# Tuning a minibinder against flavodoxin

The target is a flavodoxin, a small electron-transfer protein, from Gammaproteobacteria. All structures and binding effects here are computed, so however plausible they look, none has been measured.

Target sequence: MAHVAIFVGSMYGNAEGLAEKIRSVLVAAGHEANVYSSATLADLTTASTALFVSSTTGQGDIPDNLQPLFLQMQSQFPMMTGKLCGVIALGDSSYGDTYCGAGRQIDTLLQELNATLPVKRLDVDACEYFEPWEAAETWVADWITHLE

Starting binder: QSLYEKFLKFFRSQPELKNYSEKRKEETAEEIAEAFLKNLDEERIKEILSGDYNAPIKEVVMEIAKRLPMSSKVKVKLYKLIKDFLKERLAERQ

This is the structural model for those sequences.
């Protein structure tokens, strides 16, 4: 049994919907899972497993509700050796070079913190998938196989 | 071209939506366009377009899909139509 912290970043609550679906799937698989919309660094460091679900704002920016956690991760630089993590980015490929920029930044920082990322970051494109779960379902199933 | 006219043209062009009545298509286009355009000023448009996962646009698509059930592929096309409309409207105000 893993204790999964799901950290969401979104401007309009759009990542929360996917995160709640993933939470229900994790619980059905025998894990504990909590969704954080306004997390502290302690919420990250005390979790056994962390999943980031984030859209992107502005020019590739991390949404305001996730940005405090991201900035604390950058400044405090908590080493995450042995902590299993994952990243799901929600985006729109018509934005070009800034597409899924928040997810890319989170993914890069987690690697710098030495986290374990057993499945490569998923980028969900609104231009291909109207329902993000359609794109995420297979990825989540794969990611779960790596939990405890 | 008004948002009502864009919606109606779109509904008529989609093979999946061919069997819905003209009255249903017209009522859907009118009601949803009116609701979406209410309070849609330049600042709101900029706010909607500032994220690269446009949840407010997807909400409009879902309201349409409640009235005219459609596949995920058609929903994506409708999402793009609404996004393009907002971009056009913002450009006209500059």
């Amino acid at each position: 049994m893993a204790h999964v912290a799901i950290f969401v970043g979104s401007m309009y609550g759009n990542a929360e919907g996917l995160a709640e679906k993933i939470r229900s799937v994790l619980v059905a698989a025998g894990h504990e899972a909590n969704v954080y919309s306004s997390a502290t660094l302690a919420d990250l460091t005390t979790a056994s497993t962390a999943l980031f679900v984030s859209s992107t704002t502005g020019q590739g920016d991390i949404p305001d509700n996730l940005q405090p956690l991201f900035l604390q991760m950058q400044s405090q630089f908590p080493m995450m050796t042995g902590k299993l993590c994952g990243v799901i980015a929600l985006g729109d490929s018509s934005y070009g070079d800034t597409y899924c920029g928040a997810g890319r930044q989170i993914d890069t920082l987690l690697q710098e913190l030495n986290a374990t990322l057993p499945v490569k970051r998923l980028d969900v494109d609104a231009c291909e998938y109207f329902e993000p779960w359609e794109a995420a379902e297979t990825w989540v199933a794969d990611w779960i196989t790596h939990l405890e | 071209q008004s948002l009502y006219e864009k919606f109606l043209k779109f509904f008529r062009s989609q093979p999946e939506l061919k069997n819905y009545s003209e009255k249903r298509k017209e009522e859907t286009a009118e009601e949803i366009a009116e609701a979406f355009l209410k309070n849609l000023d330049e600042e709101r448009i900029k706010e909607i377009l500032s994220g690269d996962y446009n949840a407010p646009i997807k909400e409009v698509v879902m309201e349409i899909a409640k009235r005219l059930p459609m596949s995920s592929k058609v929903k994506v096309k409708l999402y793009k139509l609404i996004k393009d409309f907002l971009k056009e409207r913002l450009a006209e105000r500059q």

The 94-residue binder sits against a surface made mostly of loops. Its own loop around Asp52 reaches the target's Thr56, Gly91 and Tyr95, largely through backbone hydrogen bonds. The two helices that follow gather around the target's Phe130, and the second also meets its Asp92, Cys127 and Glu134. Each candidate is made from the best design so far, its parent, and compared with it.

## Candidate 1

Tyr53 to Asn, Ala55 to Asp and Lys83 to Arg are together predicted to be beneficial. Tyr53 and Ala55 merely rest against the target's Asn14, whereas both replacements hydrogen-bond to it. Arg83 preserves the lysine's salt bridge to the target's Asp92 and hydrogen bond to Ser94. Better pairing with polar Asn14 may explain the gain, though no mutation is tested alone. All three carry forward.

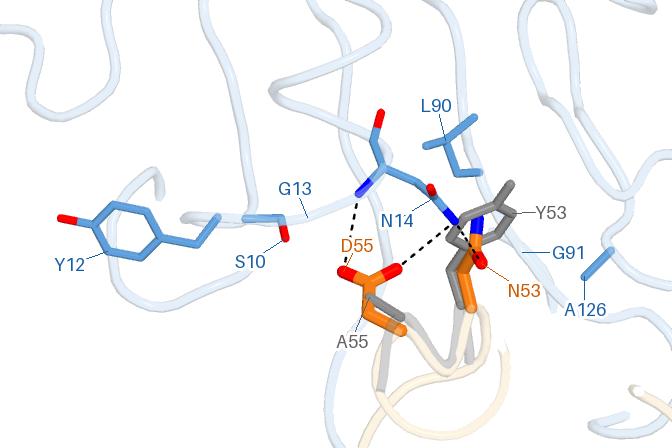
Tyr53 to Asn and Ala55 to Asp near the target's Asn14 and Leu90, with old side chains gray, new ones orange and target residues blue. Only one of the repeated predictions is pictured each time, with dashes for its possible hydrogen bonds; a bond that most other predictions lack is treated as absent in the text.

## Candidate 2

With Asp52 to Glu, Asn54 to Arg and Arg83 to Trp, the design is predicted to bind far more weakly. No reliable binding arrangement emerges. The parent's Asp52 nestles among the target's Thr56, Gly91 and Tyr95, where a longer side chain may not fit. Tryptophan also cannot replace Arg83's salt bridge.

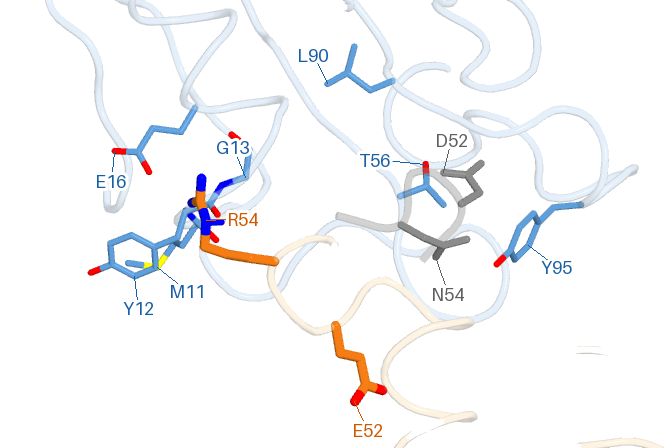
Asp52 to Glu and Asn54 to Arg, overlaid on the parent's pose near the target's Thr56 and Tyr95.

## Candidate 3

Pairing Asp52 to Glu with Lys58 to Glu is predicted to be strongly deleterious, leaving the binder's placement uncertain. The parent's Asp52 hydrogen-bonds to the backbone of the target's Cys100, and Lys58 to that of Phe130. Glutamate retains the charge at 52 but alters its reach, and at 58 it cannot donate as lysine does.

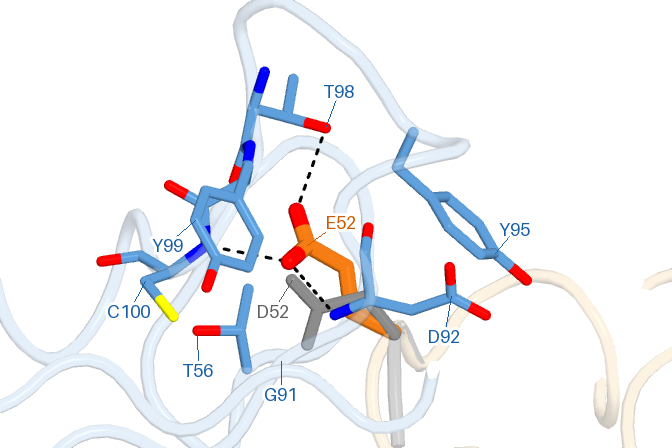
Asp52 to Glu among the target's Thr56, Gly91, Tyr95 and Cys100.

## Candidate 4

A design with Leu49 to Met, Lys58 to Glu and Lys87 to Arg is predicted to bind more weakly. Position 49 loses its backbone hydrogen bond to the target's Tyr95, and the neighboring loop's bonds rearrange. Glu58 trades the target's Phe130 backbone for that of Asn14, while Arg87 gains a bond to Ser94. Since this complex holds together with Glu58, Glu52 seems the likelier problem in Candidate 3.

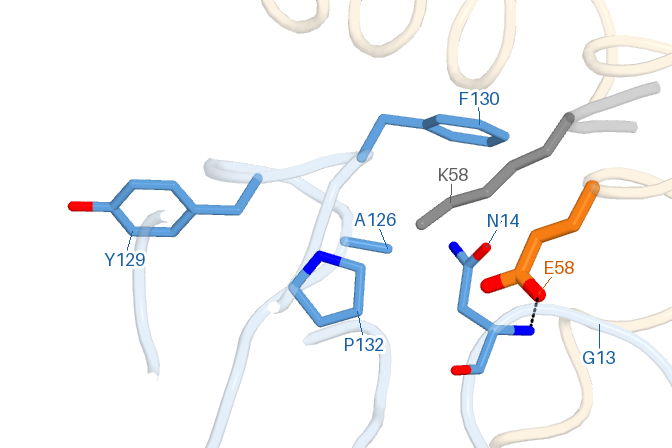
Lys58 to Glu near the target's Asn14 and Phe130.

## Candidate 5

Ser50 to Thr, Val61 to Ser and Lys75 to Glu are predicted to weaken binding sharply, and the binder finds no convincing position. Val61 and Lys75 both lean on the target's Phe130 in the parent, so shorter, polar replacements may leave that ring poorly covered. Branched threonine could also disturb Ser50's backbone bond to the target's Gly58.

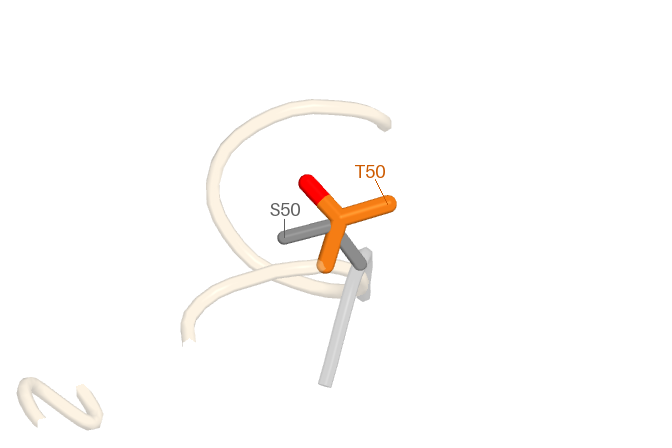
Ser50 to Thr, overlaid on the parent's pose, with no target residue close enough to draw.

## Candidate 6

Combining Asp52 to Tyr, Lys58 to Val and Met62 to Ile is predicted to be highly deleterious. The modelled complex becomes unreliable. Tyrosine may be too bulky for Asp52's niche, and the two branched residues have less reach toward the target's Phe130.

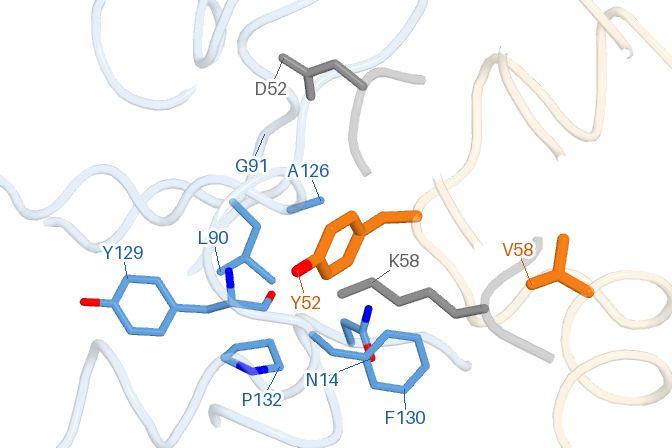
Asp52 to Tyr and Lys58 to Val, overlaid on the parent's pose near the target's Gly91 and Phe130.

## Candidate 7

After Asp52 to Tyr, Asp55 to Leu and Lys58 to Leu, the design is predicted to bind much more weakly, with no settled orientation. Leucine side chains cannot make the parent's hydrogen bonds to the target's Asn14 and Phe130, which probably compounds any crowding at 52.

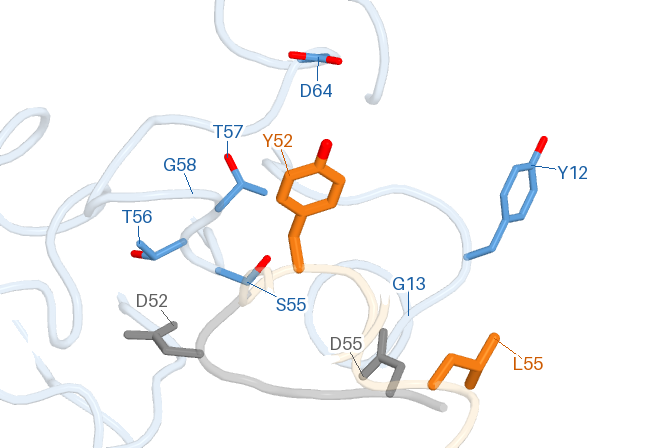
Asp52 to Tyr and Asp55 to Leu, overlaid on the parent's pose near the target's Gly13 and Thr56.

## Candidate 8

Asn53 to Asp, Ser72 to Lys and Lys75 to Arg are predicted to be severely deleterious. How this binder would dock is unclear. Aspartate adds negative charge near the target's Leu90, and lysine may overshoot the target's Glu134, which little Ser72 already hydrogen-bonds to.

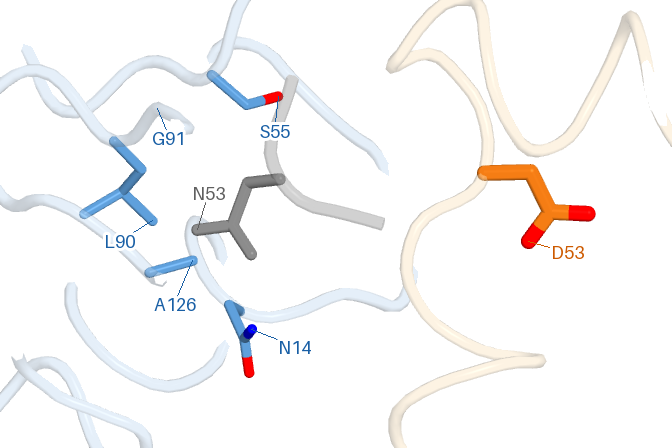
Asn53 to Asp, overlaid on the parent's pose near the target's Asn14 and Leu90.

## Candidate 9

Met62 to Arg, on its own, is predicted to make the design bind more tightly. Methionine only lies against the target's Phe130. Arginine keeps that contact and adds a salt bridge to Glu131 and a hydrogen bond to Asn14, although the binder's Asn53 loses its own bond there. A long stem with a positive tip apparently suits an aromatic ring beside an acid. This becomes the parent.

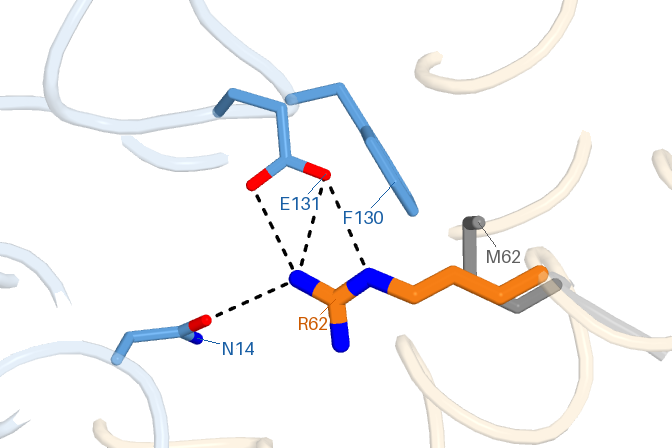
Met62 to Arg beside the target's Asn14, Phe130 and Glu131.

## Candidate 10

With Asn53 to Ser, Val61 to Arg and Lys80 to Arg, much weaker binding is predicted, and no dependable complex forms. The parent's Val61 touches the target's Phe130, and Lys80 its Cys127. Arginine may be too large for valine's spot, though the other mutations could share the blame.

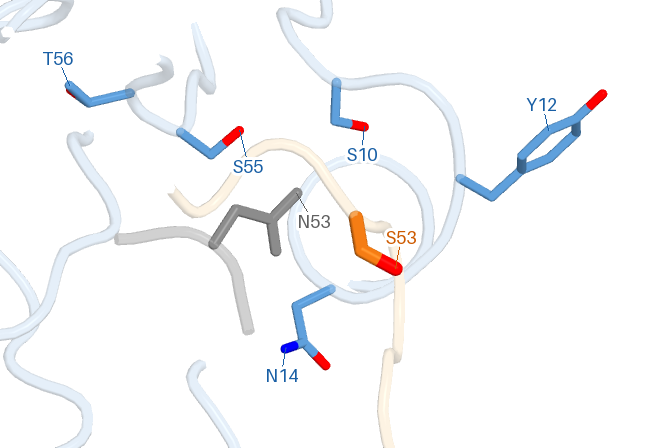
Asn53 to Ser, overlaid on the parent's pose near the target's Asn14 and Ser55.

## Candidate 11

The single mutation Leu49 to Lys is predicted to be deleterious. Leucine's backbone hydrogen-bonds to the target's Tyr95, but lysine only grazes that residue, as methionine does in Candidate 4. Leucine's shape may help hold the backbone in place.

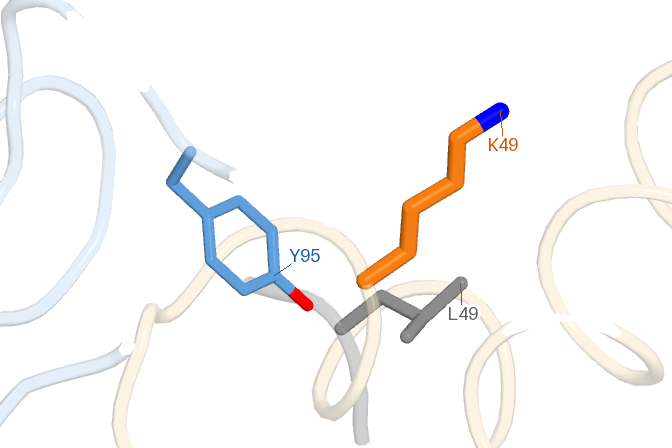
Leu49 to Lys beside the target's Tyr95.

## Candidate 12

Asn54 to Asp with Lys87 to Gly is predicted to bind far more weakly. Both positions lose their light contact near the target's Tyr95. The binder shifts, gaining contacts with the target's Phe130 but losing backbone bonds from Leu49, Ser50 and Gly51. Repulsion between Asp54 and the target's Asp92, or a helix loosened by glycine, could be responsible.

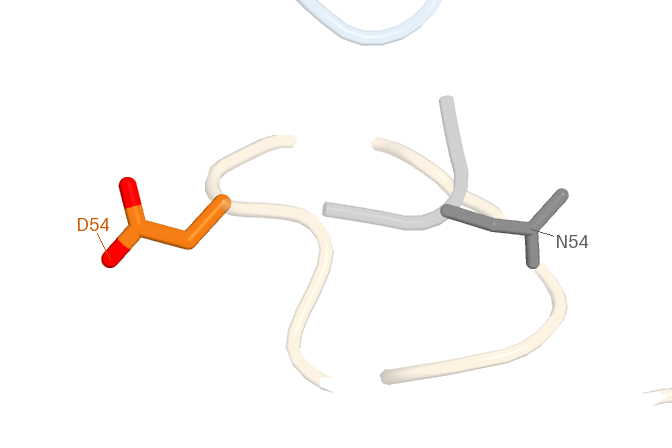
Asn54 to Asp, with the old binder overlaid on the new pose and no target residue close enough to draw.

## Candidate 13

Ser21 to Asp and Pro56 to Glu are jointly predicted to be beneficial. Neither position keeps steady contact with the target in the parent or the candidate, so contacts do not explain the gain. Both mutations carry forward.

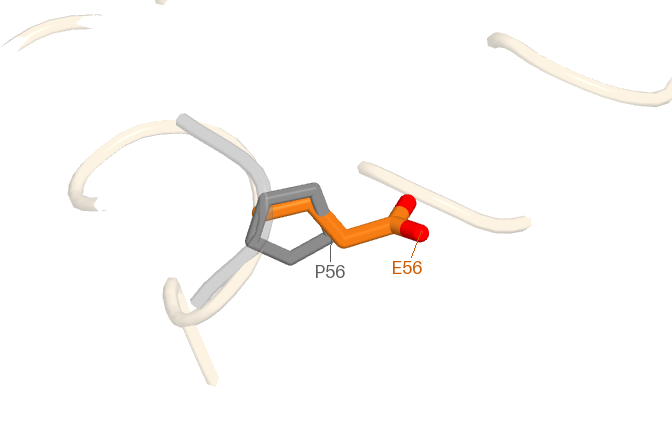
Pro56 to Glu, with no target residue close enough to draw.

## Candidate 14

Asp52 to Met, Lys75 to Tyr and Lys80 to Arg are predicted to be very deleterious, with no trustworthy placement. Methionine lacks the carboxylate that bonds to the target's Cys100 backbone, and tyrosine may crowd its Phe130.

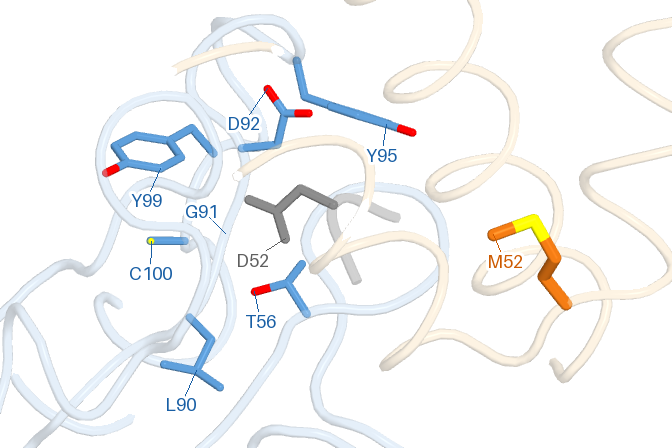
Asp52 to Met, overlaid on the parent's pose near the target's Tyr95 and Cys100.

## Candidate 15

A design carrying Asn53 to Phe, Val61 to Gln and Val76 to Tyr is predicted to bind much more weakly. Its orientation is unresolved. Both parental valines touch the target's Phe130, with Val76 also meeting Cys127 and Tyr129, so larger residues may push the surfaces apart.

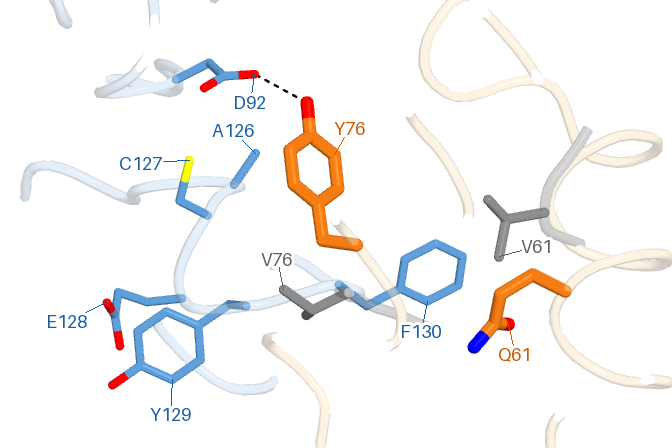
Val76 to Tyr and Val61 to Gln near the target's Cys127, Tyr129 and Phe130.

## Candidate 16

Gly51 to Leu plus Lys58 to Trp is predicted to be strongly deleterious, again without a credible docking arrangement. Leucine may restrict the loop shape that lets Gly51 bond to the target's Tyr95, while tryptophan is probably a poor substitute for lysine at the target's Phe130 backbone.

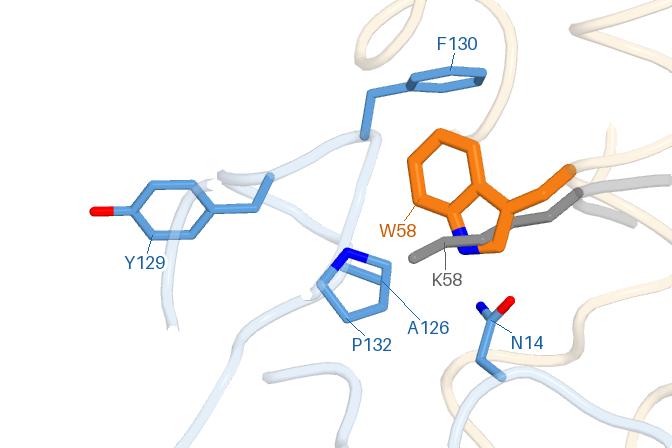
Lys58 to Trp near the target's Ala126 and Phe130.

## What this target wants

The best design is Candidate 13, predicted to bind far more tightly than the start, with a confidently modelled interface. It carries Ser21 to Asp, Tyr53 to Asn, Ala55 to Asp, Pro56 to Glu, Met62 to Arg and Lys83 to Arg.

Final binder: QSLYEKFLKFFRSQPELKNYDEKRKEETAEEIAEAFLKNLDEERIKEILSGDNNDEIKEVVREIAKRLPMSSKVKVKLYKLIRDFLKERLAERQ

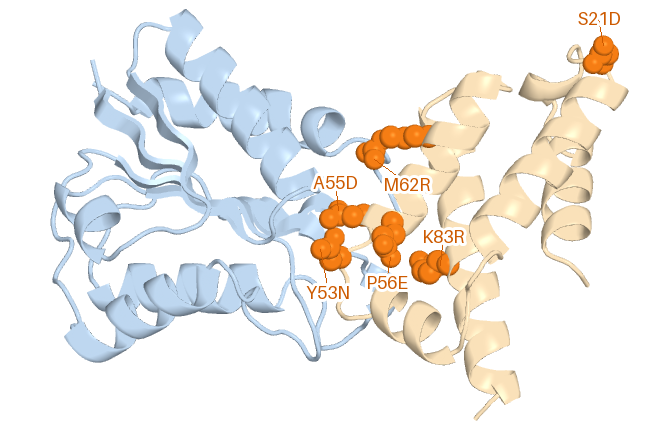
The final complex, with the target pale blue, the binder pale orange and side chains that differ from the start as orange spheres.

The predictions favor keeping the binder's Leu49 and Gly51 for backbone bonds to the target's Tyr95, and a short, acidic Asp52 for its Cys100 backbone. Every candidate replacing Asp52 fares far worse, though always alongside other mutations.

Around the target's Phe130, they favor compact valines at 61 and 76 and long, positive side chains at 58, 62 and 75, with Arg62 also reaching Glu131. Polar partners complete the interface: Asp55 for the target's Asn14, Ser72 for Glu134, Tyr79 and Arg83 for Asp92, and Arg83 and Lys87 for Ser94.

The patterns to avoid, inferred mostly from combined mutations, are extra bulk at 51 and 52, large or polar replacements for the valines, and loss of positive charge at 58, 75 or 83.